# Nanobody substitutions against HigA

The target is the killer suppression protein HigA from Microcystis.

Target sequence: MDIVFKEKKFENECNSQRSLKKQYGEKMAKKIRQRLDDLKAVIVLEEMRSLPGRCHELLYNRAGQLSLDLVHPLRLIFEPANIPIPQKADGGIDWKKVTAVVIIGIDDTHD

Starting nanobody, numbered sequentially along the chain: EVQLVESGGGVVQPGGSLRLSCVASRIDVSKSDMAWYRQTPGNQRDWLATIFPGDAAFYADSVKGRFTVSRDNAKNTVYLQMNSLRPEDTALYYCRDTDNDYWGQGTLVTVSS

The predicted pose of the binder on its target:
Amino acid sequence: MDIVFKEKKFENECNSQRSLKKQYGEKMAKKIRQRLDDLKAVIVLEEMRSLPGRCHELLYNRAGQLSLDLVHPLRLIFEPANIPIPQKADGGIDWKKVTAVVIIGIDDTHD
Amino acid sequence: EVQLVESGGGVVQPGGSLRLSCVASRIDVSKSDMAWYRQTPGNQRDWLATIFPGDAAFYADSVKGRFTVSRDNAKNTVYLQMNSLRPEDTALYYCRDTDNDYWGQGTLVTVSS
Repeated sequence: MDIVFKEKKFENECNSQRSLKKQYGEKMAKKIRQRLDDLKAVIVLEEMRSLPGRCHELLYNRAGQLSLDLVHPLRLIFEPANIPIPQKADGGIDWKKVTAVVIIGIDDTHD
Repeated sequence: EVQLVESGGGVVQPGGSLRLSCVASRIDVSKSDMAWYRQTPGNQRDWLATIFPGDAAFYADSVKGRFTVSRDNAKNTVYLQMNSLRPEDTALYYCRDTDNDYWGQGTLVTVSS
């Protein structure tokens, strides 16, 4: 999928494995790279369901965002970048039609 | 053998501040994912903060804006600055090397009037 970043600082850190390792160390840098590579390689968001990292939609105050596991308890947070955001008839995100994402950052989601 | 030794715990009134220290031996805190946890009686350890080898630091929502994790590489020490303390912050506080799963013995913080 197409990937854009909300924050320029995080985008710059992700531009090379050296930059990721310098900022986050080996373990976290490896997980961040794996998640971003998977997101880039899939054609639509639906394909993330079959990959590691327990990709899922967030609830409540983070509705409309998604997470992928990093070093516990931290997650990679992102959202659909398609305009308009693809929706199912019931109003949920239509993962089969999401072809682009915005990387929000790293946070603990308590889920 | 790796050792993590927490200190700086004590009794403080609500709204007060404490600075916890975690002195490490046989690991390099500048190259490790270092974290703080706390535990109340009868409960599991709760994650509070992680500092990565760069300057990246992340916080649980319950302490965000009140607690700050930092390190001094020259002293091989990680700190937790705790401000605006509340009675619910009363706990045993642990330092952890997340990469190698080493834990300290903990330091007790009591917040009461």

All structures and effects on binding described here come from computational prediction, not from measurement.

## Design 1: T98I

With the starting nanobody as the reference, what happens when Thr98 in CDR3 becomes isoleucine?

Result: Predicted binding is much weaker. Thr98 only grazes target Lys27, yet with isoleucine the nanobody has no reliable placement. The site may favor a small polar side chain, though so light a contact does not explain the size of the loss.

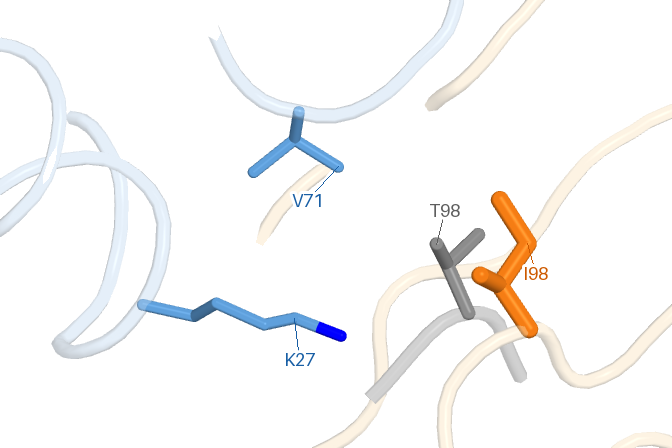
T98I beside target Lys27 and Val71, with the old side chain gray, the new one orange and target residues blue. Throughout, dashed lines are the polar contacts of just the one model drawn; the text counts only contacts that most of the models share.

## Design 2: G54L

How does leucine fare in place of Gly54 in CDR2?

Result: Computed binding goes down sharply. Gly54 forms a backbone-to-backbone hydrogen bond with target Gln23, and the variant finds no dependable pose. Such a bond brings the main chains close, so a side chain may crowd the contact or disfavor the loop shape it needs.

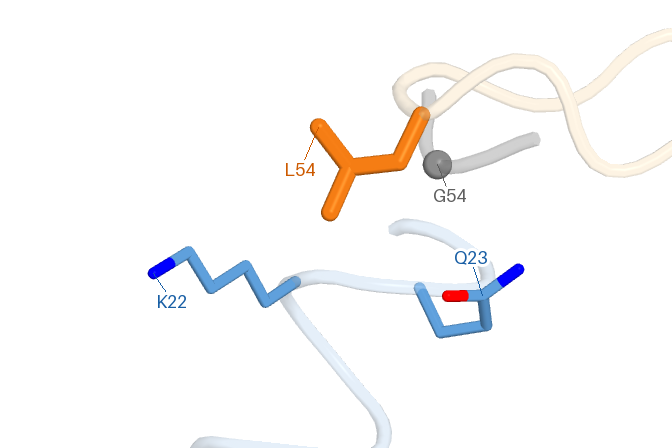
G54L with target Lys22 and Gln23.

## Design 3: A56L

What does replacing Ala56 in CDR2 with leucine do?

Result: The substitution is predicted to be very harmful. Ala56 rests against target Gln23 and Tyr24, whereas Leu56 leaves the complex uncertain. The space that holds alanine's methyl group is probably too shallow for leucine.

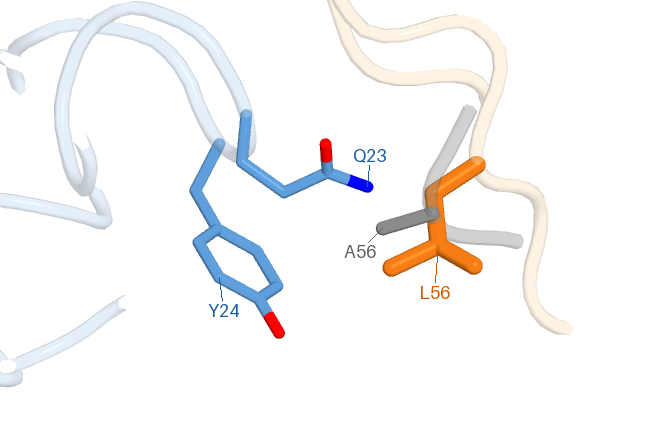
A56L with target Gln23 and Tyr24.

## Design 4: F52Y and A56Y

What follows from putting tyrosine at both Phe52 and Ala56 in CDR2?

Result: Predicted binding is far weaker. In the reference, Phe52 packs against target Tyr24, Met28 and Leu74, and Ala56 against Gln23 and Tyr24. The variant has no convincing pose. Either a hydroxyl in a hydrophobic patch or a large ring at position 56 could be responsible.

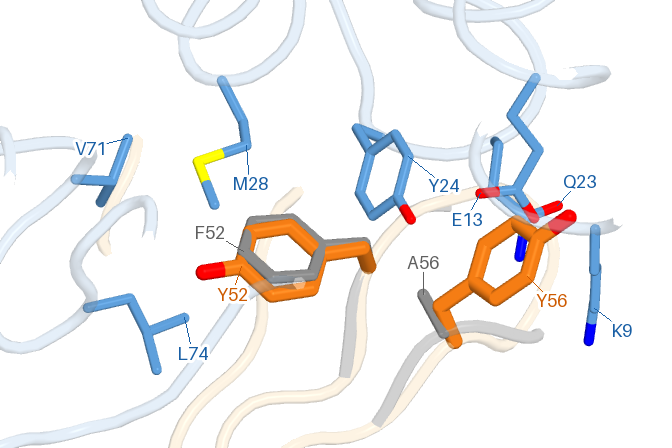
F52Y and A56Y overlaid on the reference pose, near target Gln23, Tyr24, Met28 and Leu74.

## Design 5: G54S

How does the nanobody respond to serine at Gly54?

Result: Computed binding drops steeply. The arrangement that bonds Gly54 to the backbone of target Gln23 gives way to an uncertain one. Serine is small and polar, so the trouble at this position seems to go beyond leucine's bulk or hydrophobicity.

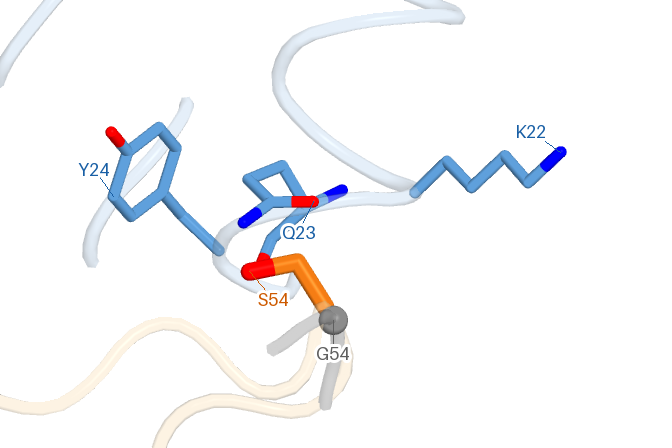
G54S overlaid on the reference pose, with target Lys22, Gln23 and Tyr24.

## Design 6: A56P and D99L

What is the effect of proline at Ala56 together with leucine at Asp99 in CDR3?

Result: The pair is predicted to be very harmful. Ala56 lies against target Gln23 and Tyr24, and Asp99 brushes Lys27, but the variant cannot be placed reliably. Proline restricts the backbone, while leucine removes a negative charge near a lysine. This design cannot separate the two effects.

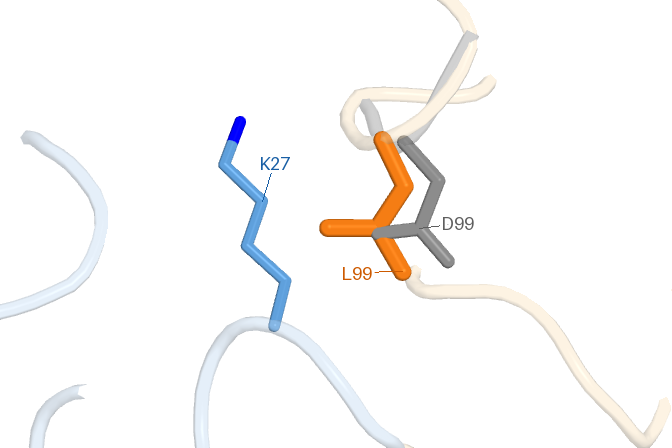
D99L overlaid on the reference pose, with target Lys27.

## Design 7: T98S

What happens when Thr98 becomes serine?

Result: The substitution is predicted to be harmless, with no clear gain, so the reference stays. Both residues make only glancing contact with target Lys27. Serine keeps the hydroxyl and drops a methyl group, which fits the idea that a small polar residue suits this spot.

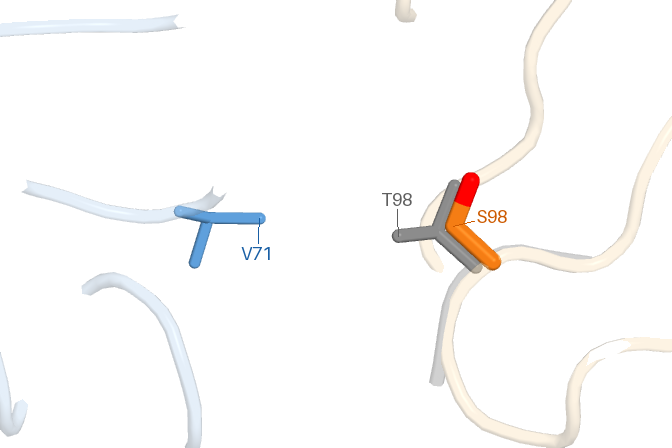
T98S with target Val71.

## Design 8: D33I

How does isoleucine fare in place of Asp33 in CDR1?

Result: Predicted binding is stronger, and this design becomes the reference. Asp33 grazes target Tyr24 and Lys27, and Ile33 also brushes Met28. Isoleucine's particular shape may fit beside the tyrosine ring and methionine without bringing a charge against them.

Elsewhere, nanobody Thr98 gains a backbone hydrogen bond to target Lys27, and Asp61 is no longer close to the like charge of target Asp107. Nanobody Ala56 loses its packing on Gln23 and Tyr24, so the gain may reflect a small shift of the whole interface.

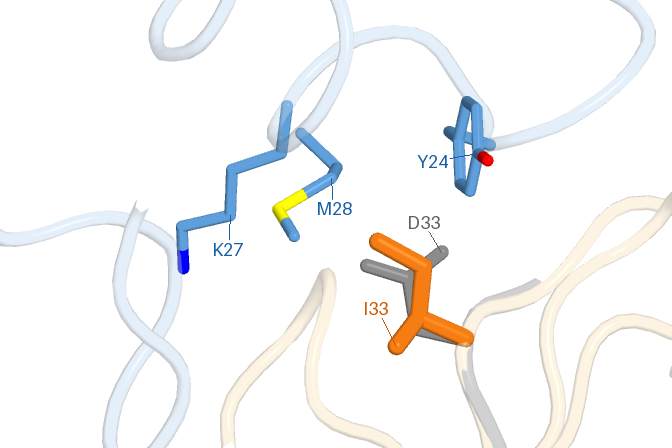
D33I with target Tyr24, Lys27 and Met28.

## Design 9: P53V

With Ile33 carried forward, what does valine do at Pro53 in CDR2?

Result: Computed binding goes down a long way. Pro53 sits against target Tyr24 and Gly25, and Val53 yields no trustworthy pose. The two residues are similar in size, so proline's ring probably matters for holding the loop in shape just before Gly54.

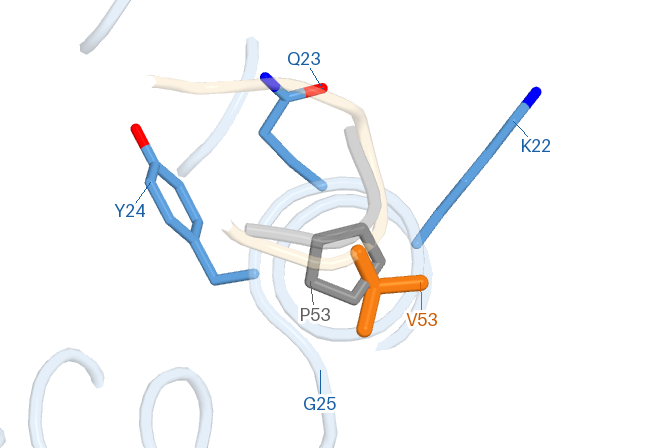
P53V with target Lys22, Gln23, Tyr24 and Gly25.

## Design 10: G54T and A56W

What comes of threonine at Gly54 combined with tryptophan at Ala56?

Result: Predicted binding is much weaker. In the reference, Gly54 bonds to the backbone of target Gln23, and Ala56 only skims Tyr24. The variant has no settled placement. Both substitutions add bulk where earlier enlargements fared poorly, so either could account for the loss.

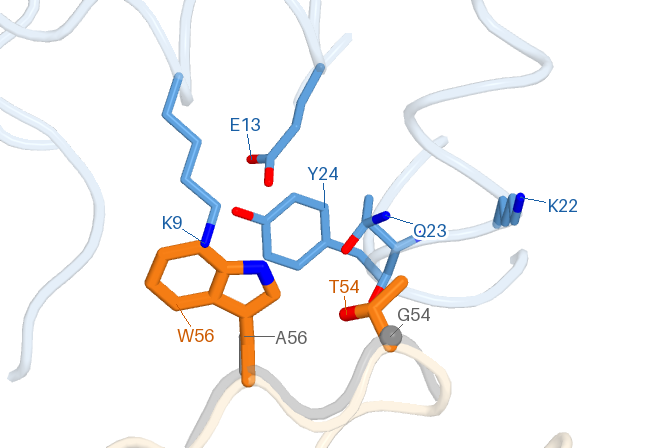
G54T and A56W overlaid on the reference pose, near target Lys22, Gln23 and Tyr24.

## Design 11: K31S and A56P

What happens when Lys31 in CDR1 becomes serine and Ala56 becomes proline?

Result: Computed binding goes up, and both substitutions join Ile33 in the new reference. Position 31 has no consistent target contact before or after. Where Ala56 only skims target Tyr24, Pro56 packs against both Gln23 and Tyr24.

The compact ring may fill a shallow space while steadying the loop, although the credit belongs to the pair. Proline also appears in Design 6, so the loss there may stem from D99L or from the different background, which has Asp33 and Lys31.

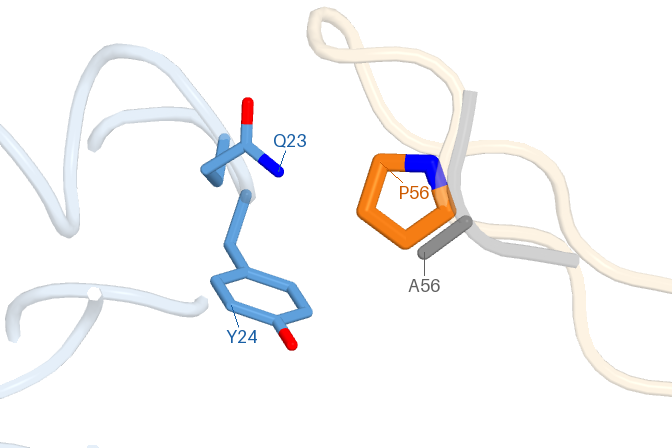
A56P with target Gln23 and Tyr24.

## Design 12: G54P and D99V

How do proline at Gly54 and valine at Asp99 affect this reference?

Result: Together they are predicted to be very harmful. Gly54 now hydrogen-bonds to the backbones of target Lys22 and Gln23, and Asp99 lightly touches Lys27. The variant's position is unresolved. Proline has no backbone NH to donate and cannot adopt many of glycine's conformations, but losing the aspartate may also contribute.

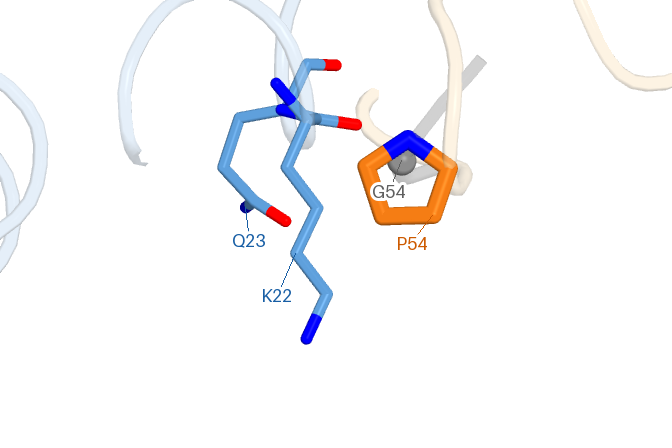
G54P overlaid on the reference pose, with target Lys22 and Gln23.

## Design 13: F52Y

What does tyrosine at Phe52 do on its own?

Result: Predicted binding is far weaker. Phe52 nestles against target Tyr24, Met28 and Leu74, while Tyr52 gives no credible pose. The only difference is a hydroxyl, which probably lacks room or a polar partner in this hydrophobic patch. This substitution may have been enough to cause the loss in Design 4.

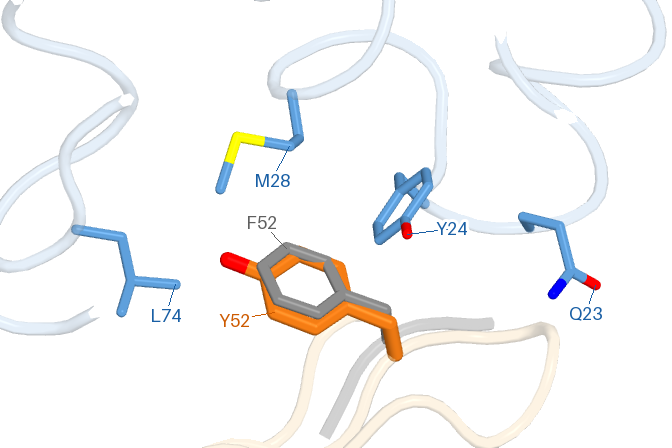
F52Y with target Gln23, Tyr24, Met28 and Leu74.

## Design 14: G54S and D55P

What is the effect of serine at Gly54 with proline at the neighboring Asp55?

Result: Computed binding falls sharply. The reference has Gly54 bonded to the backbones of target Lys22 and Gln23, and Asp55 just reaching Gln23. The variant cannot be positioned with confidence. G54S alone causes a similar loss in Design 5, so little can be concluded about Pro55.

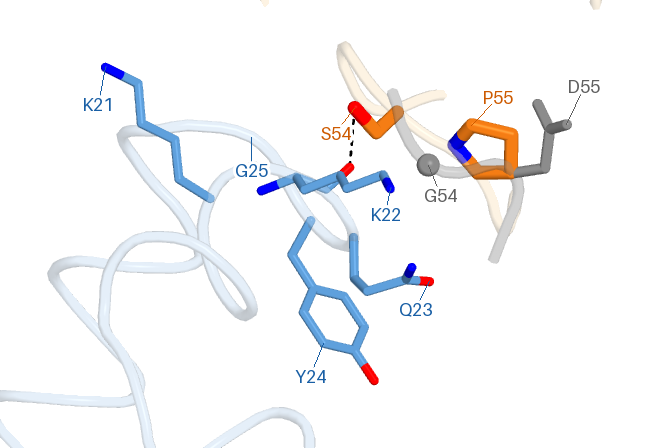
G54S and D55P with target Lys21 through Gly25.

## Design 15: I33L

What happens when Ile33 is exchanged for its isomer leucine?

Result: The substitution is predicted to be very harmful. Ile33 brushes target Tyr24, Lys27 and Met28, whereas Leu33 loses these contacts and only grazes Val71. Hydrophobicity alone is therefore unlikely to explain isoleucine's advantage. Its branch point, one carbon nearer the backbone, may give a fit that leucine cannot reproduce.

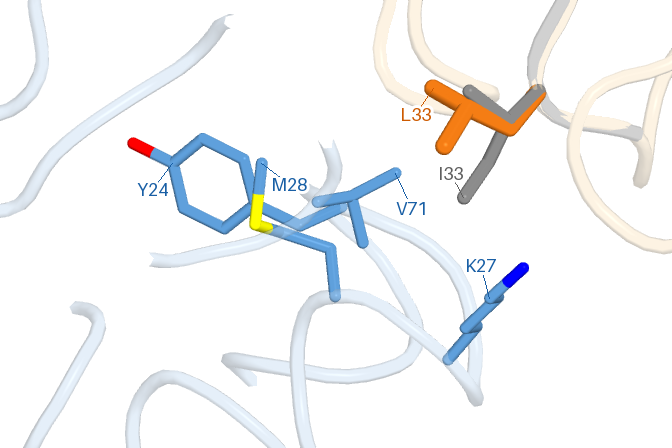
I33L with target Tyr24, Lys27, Met28 and Val71.

## Design 16: I33D and P56A

What follows from returning positions 33 and 56 to aspartate and alanine while keeping Ser31?

Result: Predicted binding is much weaker. The local contacts hardly explain it: position 33 still grazes target Tyr24, Lys27 and Met28, and position 56 still packs against Gln23 and Tyr24. In the nanobody framework, Lys64 gains a salt bridge to target Asp107, but Asp61 also comes close to that same negative charge.

This design differs from the starting nanobody only by K31S, so Ser31 alone does not reproduce the predicted gains. Ile33, Pro56 or both are needed.

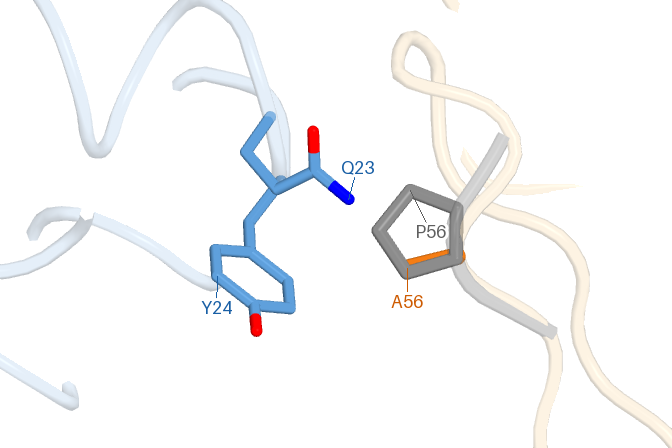
P56A with target Gln23 and Tyr24.

## Design 17: G54A

How does alanine fare at Gly54?

Result: Computed binding goes down, though less than with the other replacements here. Ala54 keeps the backbone hydrogen bond to target Gln23 and packs against that residue, but the bond to Lys22 is lost. Nanobody Phe58 also stops packing against target Tyr24. Even a methyl group seems enough to nudge CDR2 out of register.

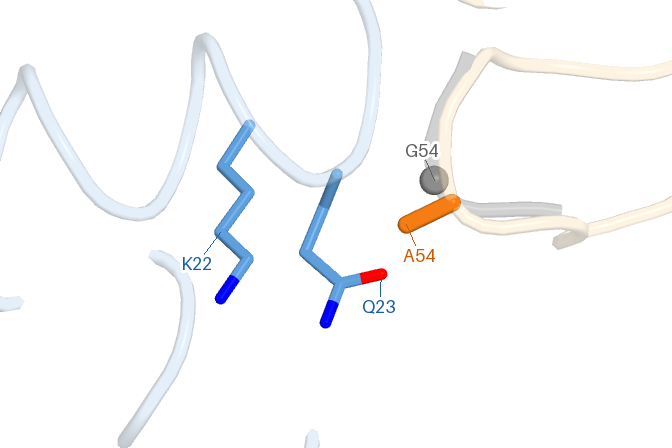
G54A with target Lys22 and Gln23.

## The resulting nanobody

The best design overall is Design 11, carrying K31S, D33I and A56P. Its predicted binding is much stronger than that of the starting nanobody, and its modelled interface is moderately confident.

Final sequence: EVQLVESGGGVVQPGGSLRLSCVASRIDVSSSIMAWYRQTPGNQRDWLATIFPGDPAFYADSVKGRFTVSRDNAKNTVYLQMNSLRPEDTALYYCRDTDNDYWGQGTLVTVSS

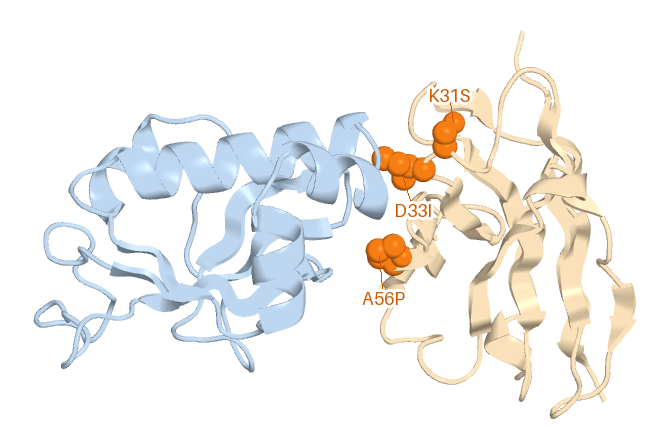
The whole complex, with the target pale blue, the nanobody pale orange and the side chains that differ from the start as orange spheres.

## What HigA wants from a binder

The predictions favor a CDR2 that fits closely around target Tyr24. Phe52 supplies a nonpolar ring against Tyr24, Met28 and Leu74, and Pro53 lies against Tyr24 and Gly25. Gly54, with no side chain, bonds to the target backbone at Lys22 and Gln23. Position 56 suits a compact residue against Gln23 and Tyr24, with proline in the best design.

Nanobody Phe58 packs against target Tyr24, Leu74 and Ile106, and framework Trp47 against Pro73, Leu74 and Asp108, although neither aromatic residue is varied here. At the edge of the interface, the predictions favor isoleucine at nanobody position 33 and a small polar residue at 98, where threonine makes a backbone hydrogen bond to target Lys27.

They disfavor tyrosine at 52, valine at 53, every tested replacement of Gly54, bulky side chains at 56, leucine at 33 and isoleucine at 98. Hydrophobic replacements of Asp99 appear only in unfavorable pairs, so their own effect remains uncertain.